# Reading a charged, grooved enzyme surface with a nanobody

The target is 2-amino-4-hydroxy-6-hydroxymethyldihydropteridine diphosphokinase from a Gammaproteobacteria bacterium, an enzyme of folate biosynthesis. The binder is a nanobody, which meets its target mainly through three loops, CDR1, CDR2 and CDR3. Residues are numbered sequentially along each chain.

The site poses a problem of mixed chemistry. Basic residues (Arg67, Arg79, Arg89, Arg112) lie close to acidic ones (Glu74, Asp92, Asp94, Glu109), so a charge that suits one neighbor may repel the next. Beside them is a patch lined by Val43, Phe45, Phe50 and Phe120, where polar groups from Ser40 and Asn52 are also within reach. A binder has to match charges on one side and fit a partly greasy, partly polar surface on the other.

The structures and effects described here are computed, not measured: they are plausible model predictions that no experiment has checked.

Target sequence: MPRVYLGIGSNVAREANIAGALESLRERFAPLTVSPVYESKAVGFDGPSFHNLVVGFDTDLDLLALRGALSEVEHRHGRCLEAPRYAPRPLDLDILLYGNRVFRTNGIEVPRRDILQYAFVLRPLADIAPDLRHPANGRRIADLWRAFDQTAQPLWPLPRARR

Starting nanobody: QVQLVESGGGLVQAGGSLRLSCAASGRTVDIRSMGWFRQAPGKERESVAAINWDIGITHYADSVKGRFTISRDNSKNTVYLQMNSLKPEDTAVYYCAAERKLANYPGEERLYWGQGTQVTVSS

Computed backbone of the complex, before any changes:
């Protein structure tokens, strides 16, 4: 069964949407490994800050079926082009890693390039998978985090939920 | 980035049909949804139809339900809008839109827009 790491982000009703996402994911993909949650700035323009975390789980779903299941969870928590006018999406679920696979197909790219670009992905991934090797470059996730310019992208750890 | 190119607009008599196409090119990884908006002269741009890329769930404005059908061809990164039983009030510039999943971008900054294609329905 491939090990999956999933990035989670929300900038609308962030605590409720993240809690709801974790509940939905546990129903289907338990047991989950859950990272600490971080606050981070929106990319690009000023906007509401995000809460970000990473989860890990094993699945027997293939990548397309997994993407579909995650899209159903996102759909329950928000709207995309469906609203009469656009609103911020309350929940993002991004596949970061799918086993050791390296490929791009059907609009999906694993390893997701965000792992190497953004502290709000790399830090929580390193918290729960420090010894994992990035499938494309062979580097340990903990080593990638240590080499990352951490001052360029500030993160604020949030108080841990009791678990 | 993503480029969206609409085609298929034109002039048609009331009761007629048109089919719009929108092809996405460039960085098309993580397209989450595509859809159609329209803007009539003196009116705000409004949603017409949308389709979720992965699961195929569709949404339609009430004014077009039963007359318009959105569909997708994922192999061509293309969305279609079949417009039947056209009415003069459907006259507008029709814009294709796509949302890409970009980590921590606010919702509006994830949107890409086509140039628009004119649809004119004469009585």
């Amino acid at each position: 069964m491939p090990r999956v790491y999933l990035g989670i982000g929300s900038n609308v009703a962030r605590e409720a949407n993240i809690a709801g996402a974790l509940e939905s994911l546990r129903e289907r993909f338990a047991p989950l490994t859950v990272s600490p949650v971080y606050e981070s700035k929106a990319v690009g323009f000023d906007g509401p800050s995000f809460h970000n975390l990473v989860v890990g789980f094993d699945t027997d779903l293939d990548l397309l079926a997994l993407r579909g299941a995650l899209s159903e969870v996102e759909h329950r928590h928000g709207r995309c082009l469906e609203a009469p006018r656009y609103a911020p999406r309350p929940l993002d679920l991004d596949i970061l890693l799918y086993g050791n696979r390296v490929f791009r197909t059907n609009g999906i790219e694993v390893p997701r390039r965000d792992i190497l670009q953004y502290a709000f992905v790399l830090r929580p991934l390193a918290d729960i998978a420090p010894d994992l090797r990035h499938p494309a470059n062979g580097r340990r996730i903990a080593d990638l985090w240590r080499a990352f310019d951490q001052t360029a992208q500030p993160l604020w750890p949030l108080p841990r939920a009791r678990r | 980035q993503v480029q969206l190119v609409e085609s298929g607009g034109g002039l048609v008599q009331a009761g007629g049909s048109l089919r719009l196409s929108c092809a996405a090119s460039g960085r098309t990884v993580d397209i989450r949804s595509m859809g159609w908006f329209r803007q009539a002269p003196g009116k705000e741009r409004e949603s017409v139809a949308a389709i979720n890329w992965d699961i195929g769930i569709t949404h339609y404005a009430d004014s077009v339900k039963g007359r318009f059908t959105i569909s997708r061809d994922n192999s061509k990164n293309t969305v279609y809008l079949q417009m039947n039983s056209l009415k003069p009030e459907d006259t507008a510039v029709y814009y294709c839109a796509a949302e890409r999943k970009l980590a921590n971008y606010p919702g509006e900054e994830r949107l890409y827009w086509g140039q628009g294609t004119q649809v004119t329905v004469s009585s």

Each variant below is built on the best design so far and compared with it.

## 1. Thr28Lys, Ala50Ser and Asp54Gly

This variant combines one mutation in CDR1 (Thr28Lys) with two in CDR2 (Ala50Ser, Asp54Gly). It scores far below the starting design, which remains the best design so far. In that design, the binder's Asp54 forms a salt bridge with the target's Arg67 and a hydrogen bond with Ser71, Ala50 rests against Leu81, and Thr28 has no steady contact. The model finds no reliable placement for the variant, so there are no new contacts to compare. Glycine has no side chain to replace the lost acid, which may contribute, but the three mutations cannot be separated.

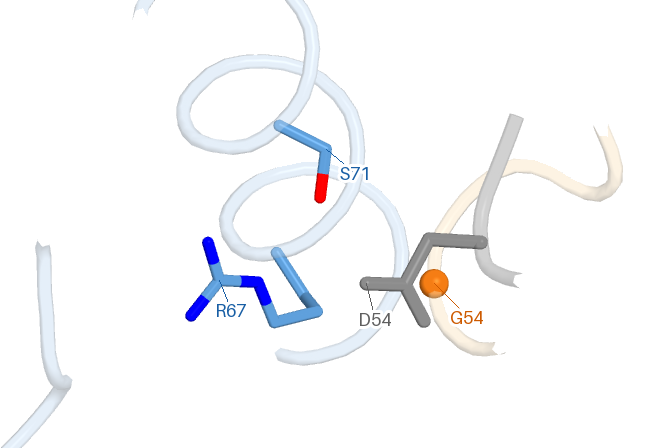
Asp54Gly near target residues Arg67 and Ser71, with the old side chain in gray, the new one in orange and the target's residues in blue. Only one of the repeated predictions is pictured each time, with dashes for its possible hydrogen bonds; some don't hold up in repeat predictions, and the text doesn't count them.

## 2. Thr28Ile, Ser33Ala and Ile55Trp

Here CDR1 carries Thr28Ile and Ser33Ala, and CDR2 carries Ile55Trp. The variant is much less likely to bind, by the model, and is set aside. Before the change, the binder's Ile55 packs against Gly68, Ser71 and Glu72 on a target helix, while Ser33 touches Leu81. Again the modelled complex is too uncertain to show what the new side chains do. Tryptophan is much larger than isoleucine and may not fit against the helix, though either companion mutation could share the blame.

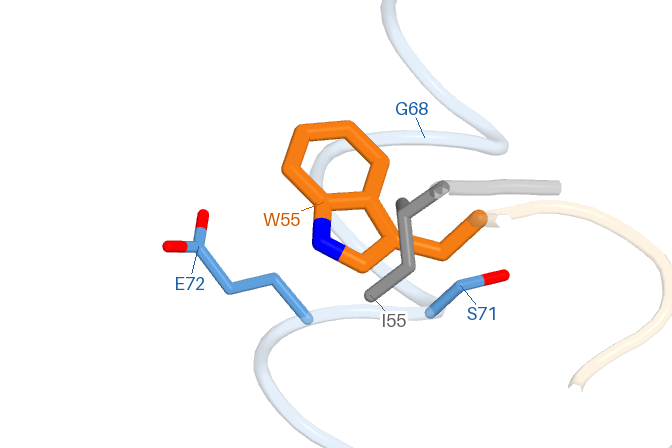
Ile55Trp near target residues Gly68, Ser71 and Glu72.

## 3. Ile55Val, Asn104His and Tyr105Trp

One mutation falls in CDR2 (Ile55Val) and two are neighbors in CDR3 (Asn104His, Tyr105Trp). Predicted affinity is far lower, and the starting design stays in place. Its Asn104 sits in the mixed patch, hydrogen-bonding to the target's Ser40 and Asn52, pairing backbone to backbone with Val43, and packing on Phe50 and Phe120. Tyr105 lies against Val43. No dependable pose emerges for the variant. Histidine's ring differs in shape from asparagine's compact amide and may not keep this set of contacts, but the result belongs to all three mutations together.

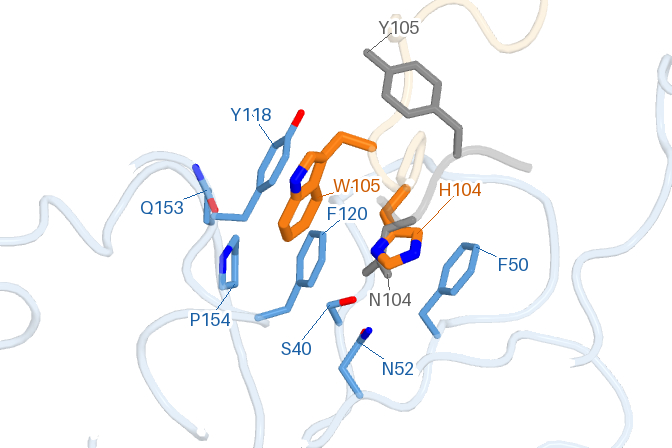
Asn104His and Tyr105Trp near target residues Ser40, Phe50, Asn52 and Phe120.

## 4. Arg27Leu, Leu102Met and Arg110Trp

This variant changes CDR1 at Arg27Leu and CDR3 at Leu102Met and Arg110Trp. It outperforms the starting design in silico and becomes the best design so far.

The binder's Arg27 has a salt bridge with the target's Glu109 but also sits near two like charges, Arg104 and Arg113. Leu27 instead packs on Asn106 and makes backbone hydrogen bonds with Asn106 and Gly107. Met102 makes only slight contact with Arg112. Trp110 has no steady contact and gives up the salt bridge Arg110 had with Asp92. The whole pose shifts, and the binder's Asp30 gains a salt bridge with Arg67. Relief from the like charges around position 27 is a reasonable inference, but no variant isolates it.

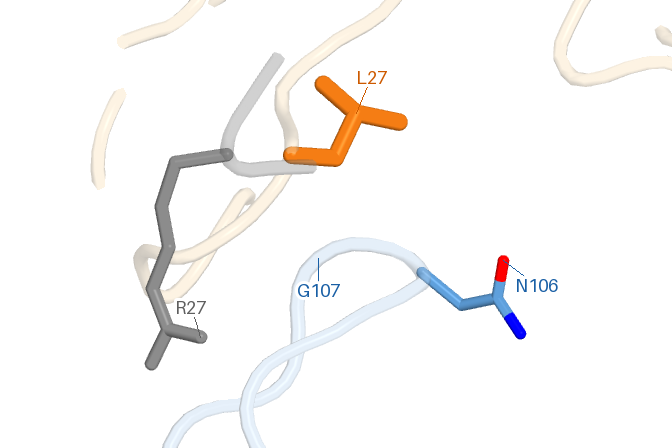
Arg27Leu near target residues Asn106 and Gly107, with the old binder laid onto the new pose.

## 5. Pro106Thr

The only mutation is Pro106Thr, in CDR3. The modelled interaction gets stronger, and the variant becomes the best design so far. Pro106 packs on the target's Ala42. Thr106 packs on Phe50 instead, and its side chain hydrogen-bonds to the backbone of Phe45. Elsewhere, the binder's Glu109 gains a salt bridge with Arg89, while Asn104 loses a hydrogen bond to the backbone of Lys41. The likely benefit is that threonine brings a hydroxyl group, which proline lacks, to a surface that is both polar and greasy.

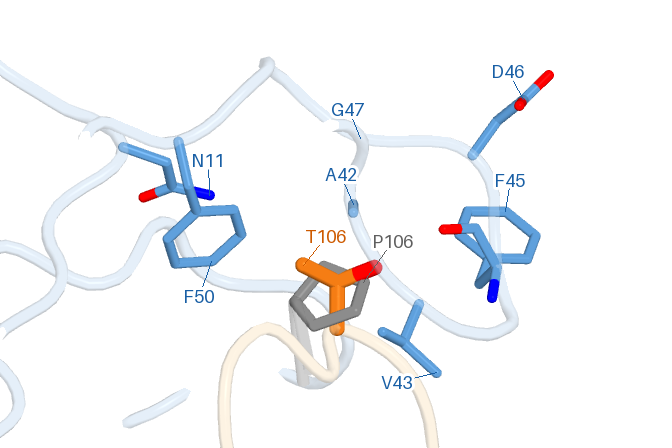
Pro106Thr near target residues Ala42, Phe45 and Phe50.

## 6. Thr106Asn

The same CDR3 position changes again, this time through Thr106Asn. The model rates the variant about level with the best design so far, which is kept. Asn106 still hydrogen-bonds through its side chain to the backbone of the target's Phe45, and now to that of Asp46 as well. It also pairs with Val43 through the backbone and packs on Ala42 and Phe45, but the contact with Phe50 goes. Both side chains are small and polar, which may be why the position accepts either.

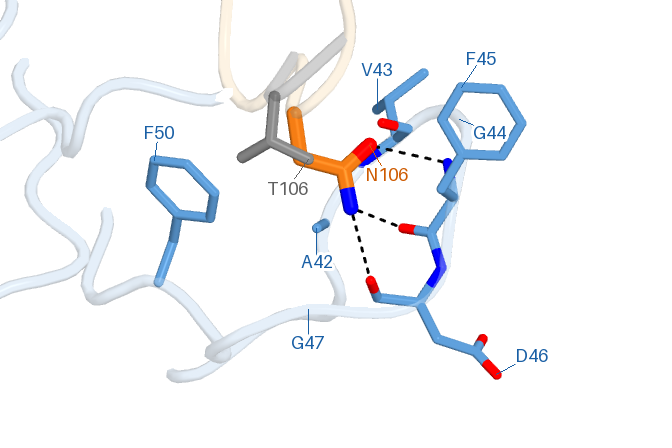
Thr106Asn near target residues Ala42, Val43, Phe45, Asp46 and Phe50.

## 7. Asp54Glu, Asn104Leu and Glu109Gln

Asp54Glu is in CDR2; Asn104Leu and Glu109Gln are in CDR3. This variant scores far below the best design so far and is not carried forward. The residues being replaced all have polar partners on the target: Asp54 pairs with Arg67 and Ser71, Asn104 with Ser40 and Asn52, and Glu109 with Arg89. The model gives no trustworthy picture of the replacements. Leucine cannot hydrogen-bond through its side chain, and glutamine has no charge for Arg89, so either loss may matter; the data do not say which.

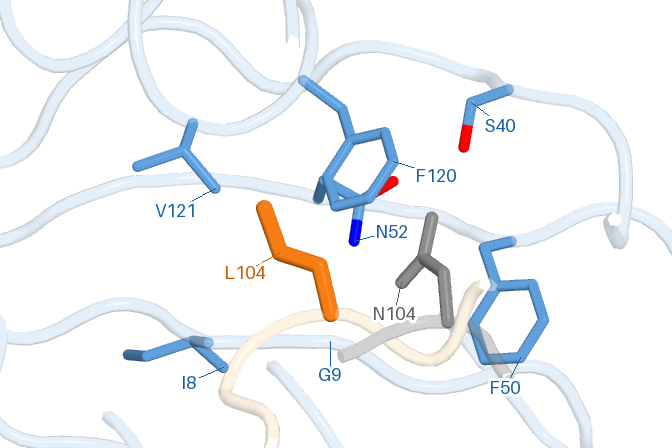
Asn104Leu near target residues Ser40, Phe50, Asn52 and Phe120.

## 8. His59Lys

The mutation is His59Lys, near the end of CDR2. Predicted affinity is essentially unchanged, and the best design so far stays as it is. His59 only grazes the target's Glu82, and Lys59 packs on Leu81 instead. Nearby, Ala50 gains contact with Glu82, while Ile55 loses its contact with His75. One modest contact replaces another, which suggests that this position has little influence.

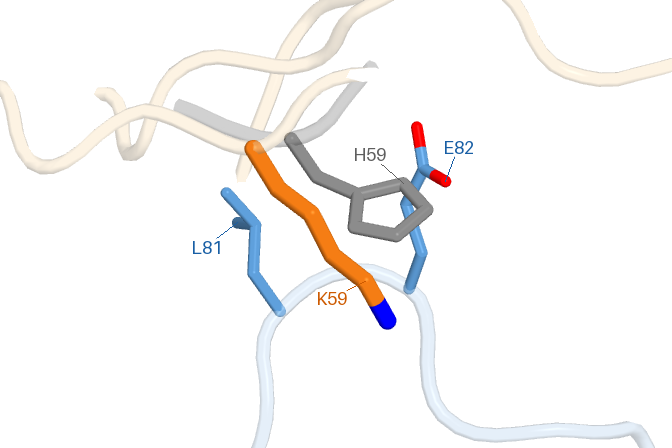
His59Lys near target residues Leu81 and Glu82.

## 9. Asn104Asp

Asn104Asp, in CDR3, is tested alone. The variant is far less likely to bind, by the model, so asparagine stays. Asp104 keeps the hydrogen bond to the target's Ser40 and the packing on Phe50 and Phe120, but loses Asn52 and the backbone pairing with Val43. The pose shifts as well. Asparagine and aspartate are nearly the same size, so the added negative charge is the probable cause.

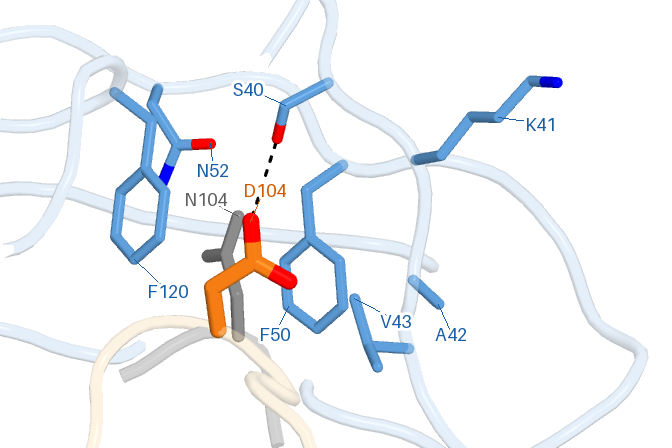
Asn104Asp near target residues Ser40, Val43, Phe50, Asn52 and Phe120.

## 10. Leu27Ala, Arg32Leu and Asn104Phe

Leu27Ala and Arg32Leu alter CDR1, while Asn104Phe alters CDR3. The variant underperforms by a wide margin in silico, and the best design so far is retained. There, Leu27 packs on the target's Asn106, Arg32 forms a salt bridge with Asp92 despite the nearby Arg89, and Asn104 holds its polar and aromatic neighbors. The variant's own pose is too doubtful to interpret. Leucine at 32 cannot pair with an acid, and phenylalanine at 104 cannot replace the amide's hydrogen bonds; both may contribute.

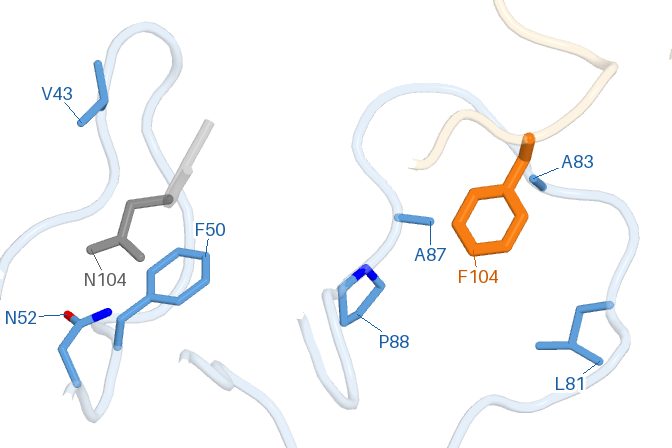
Asn104Phe near target residues Val43, Phe50 and Asn52, with the variant laid onto the earlier design's pose.

## 11. Ile31Met

Ile31Met is a single mutation in CDR1. Predicted affinity is much lower, and isoleucine is kept. Ile31 packs on the target's Gly107, pairs with it backbone to backbone, and makes another backbone hydrogen bond to Arg67. Met31 makes only faint contact with Gly107, and the binder's Asn77 also loses its hydrogen bond to Asn106. Methionine is longer and more flexible, which may disturb how this stretch of loop lies against the target.

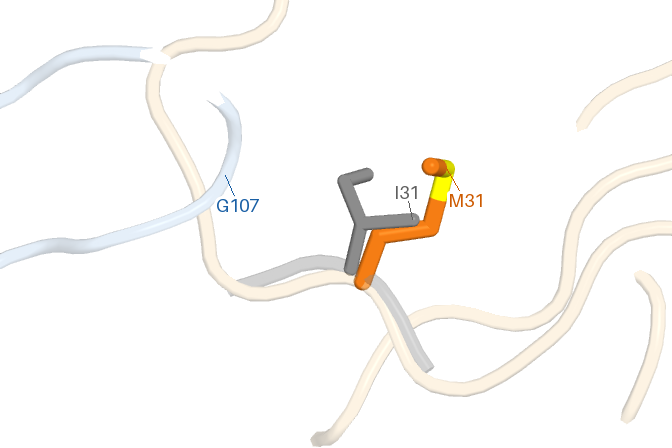
Ile31Met near target residue Gly107.

## 12. Asn52Asp, Ala103Leu and Glu109Pro

This variant joins Asn52Asp in CDR2 to Ala103Leu and Glu109Pro in CDR3. It scores above the best design so far and takes its place.

Asn52 has no steady contact, whereas Asp52 forms a salt bridge with the target's Arg79 and hydrogen bonds with Ser71 and His75. Ala103 touches Phe120; Leu103 packs on Gly7, Ile8, Asp92 and Asp94, with a backbone hydrogen bond to Asp94. Pro109 packs on Arg85 but gives up the salt bridge from the binder's Glu109 to Arg89. The new charge pairing and the larger greasy side chain are both plausible contributors, and their shares remain unknown.

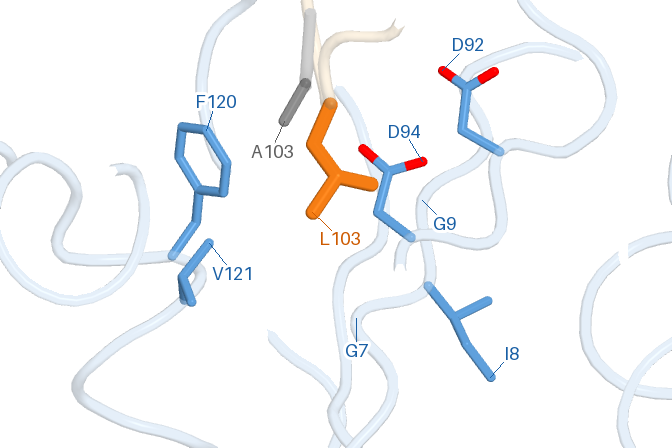
Ala103Leu near target residues Gly7, Ile8, Asp92, Asp94 and Phe120.

## 13. Arg32Lys, Ile55Met and Tyr105Asp

The mutations are spread over all three loops: Arg32Lys in CDR1, Ile55Met in CDR2 and Tyr105Asp in CDR3. The modelled interaction becomes far weaker, and the variant is dropped. Arg32 forms salt bridges with the target's Glu74 and Asp92; Lys32 shows neither, yet remains near the like charges of Arg79 and Arg89. Met55 keeps most of Ile55's packing but loses Gly68. Asp105 makes a backbone hydrogen bond to Arg89, and Thr106 loses its bond to Phe45. Losing the acidic partners of position 32 may be costly, though the three mutations are not separated.

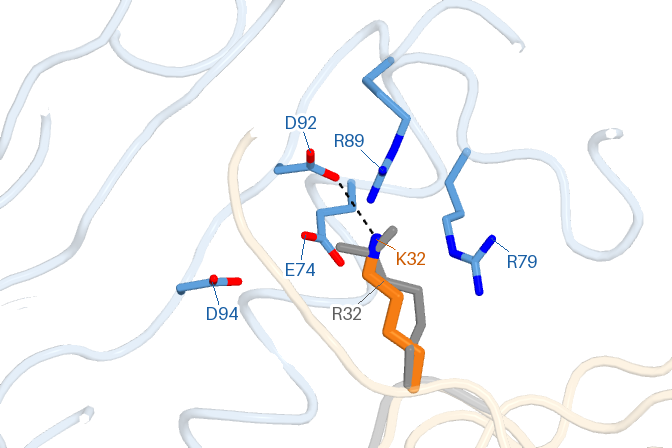
Arg32Lys near target residues Glu74, Arg79, Arg89 and Asp92.

## 14. Asn104Arg

Asn104Arg again tests this CDR3 position alone. The variant falls far below the best design so far, which stands. Arg104 of the binder hydrogen-bonds to the backbone of the target's Lys41 and still packs on Val43 and Phe120. It loses Ser40, Asn52, Phe50 and the backbone pairing with Val43. In CDR1, Leu27 also loses its contacts with Asn106 and Gly107. Arginine is probably too large, and its charge poorly suited, for a place that a compact neutral amide fills.

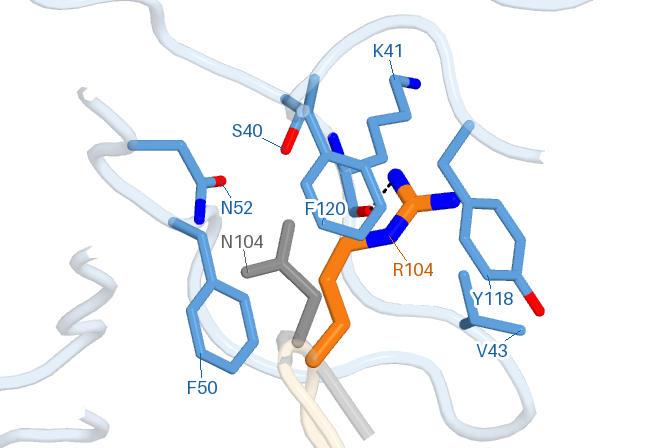
Asn104Arg near target residues Ser40, Lys41, Val43, Phe50, Asn52 and Phe120.

## 15. Asp30Tyr

The last mutation is Asp30Tyr, in CDR1. The variant underperforms the best design so far in silico, clearly but not drastically, and aspartate remains. Asp30 forms salt bridges with the target's Arg67 and Arg112, and its side chain hydrogen-bonds to the backbone of Glu109. Tyr30 still packs on Arg67 and pairs with Gly107 through the backbone, but it cannot form a salt bridge. That loss of negative charge between two arginines is the likeliest reason.

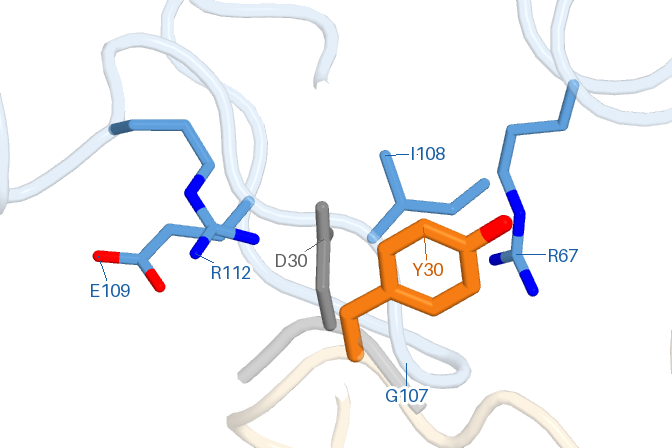
Asp30Tyr near target residues Arg67, Gly107, Glu109 and Arg112.

## The final design

The overall best is the variant with Asn52Asp, Ala103Leu and Glu109Pro, which also carries Arg27Leu, Leu102Met, Arg110Trp and Pro106Thr. Its predicted affinity is far higher than that of the starting design, and the model is confident of its interface.

Final nanobody: QVQLVESGGGLVQAGGSLRLSCAASGLTVDIRSMGWFRQAPGKERESVAAIDWDIGITHYADSVKGRFTISRDNSKNTVYLQMNSLKPEDTAVYYCAAERKMLNYTGEPWLYWGQGTQVTVSS

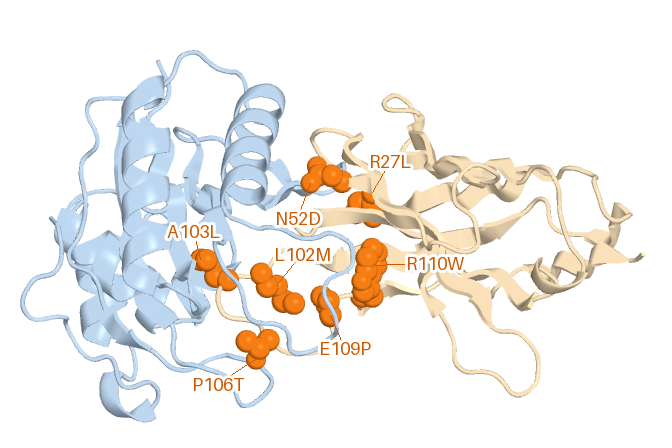
The whole final complex, with the target in pale blue, the binder in pale orange and the side chains that differ from the start as orange spheres.

## What this target wants from a binder

The clearest lesson is at position 104 in CDR3. The predictions favor asparagine, a compact neutral amide that reaches Ser40 and Asn52 while resting between Phe50 and Phe120. Aspartate and arginine each fail there on their own. Histidine, leucine and phenylalanine appear only in failing combinations, so the case against them is weaker.

In CDR1, the predictions favor an acid at position 30, facing Arg67 and Arg112, and isoleucine at 31, against Gly107. Arginine at 32 looks valuable for Glu74 and Asp92, but its replacements were never tested alone. Leucine at 27 arrives in a successful group, so its own value is likely rather than shown.

At position 106, a small polar side chain is favored over proline, and threonine and asparagine do about equally well. Position 59 tolerates either histidine or lysine. Aspartate at 52, near Arg79, and leucine at 103, near Ile8, look worthwhile, but they are credited only as part of a group. Aspartate at 54 and isoleucine at 55 also seem best left alone, with the same caution, since every change to them came in company.

Overall, the predictions favor acids facing the target's arginines, arginine where Glu74 and Asp92 are within reach, and a neutral amide in the mixed patch. They advise against putting a charge at position 104 or giving up the acid at position 30.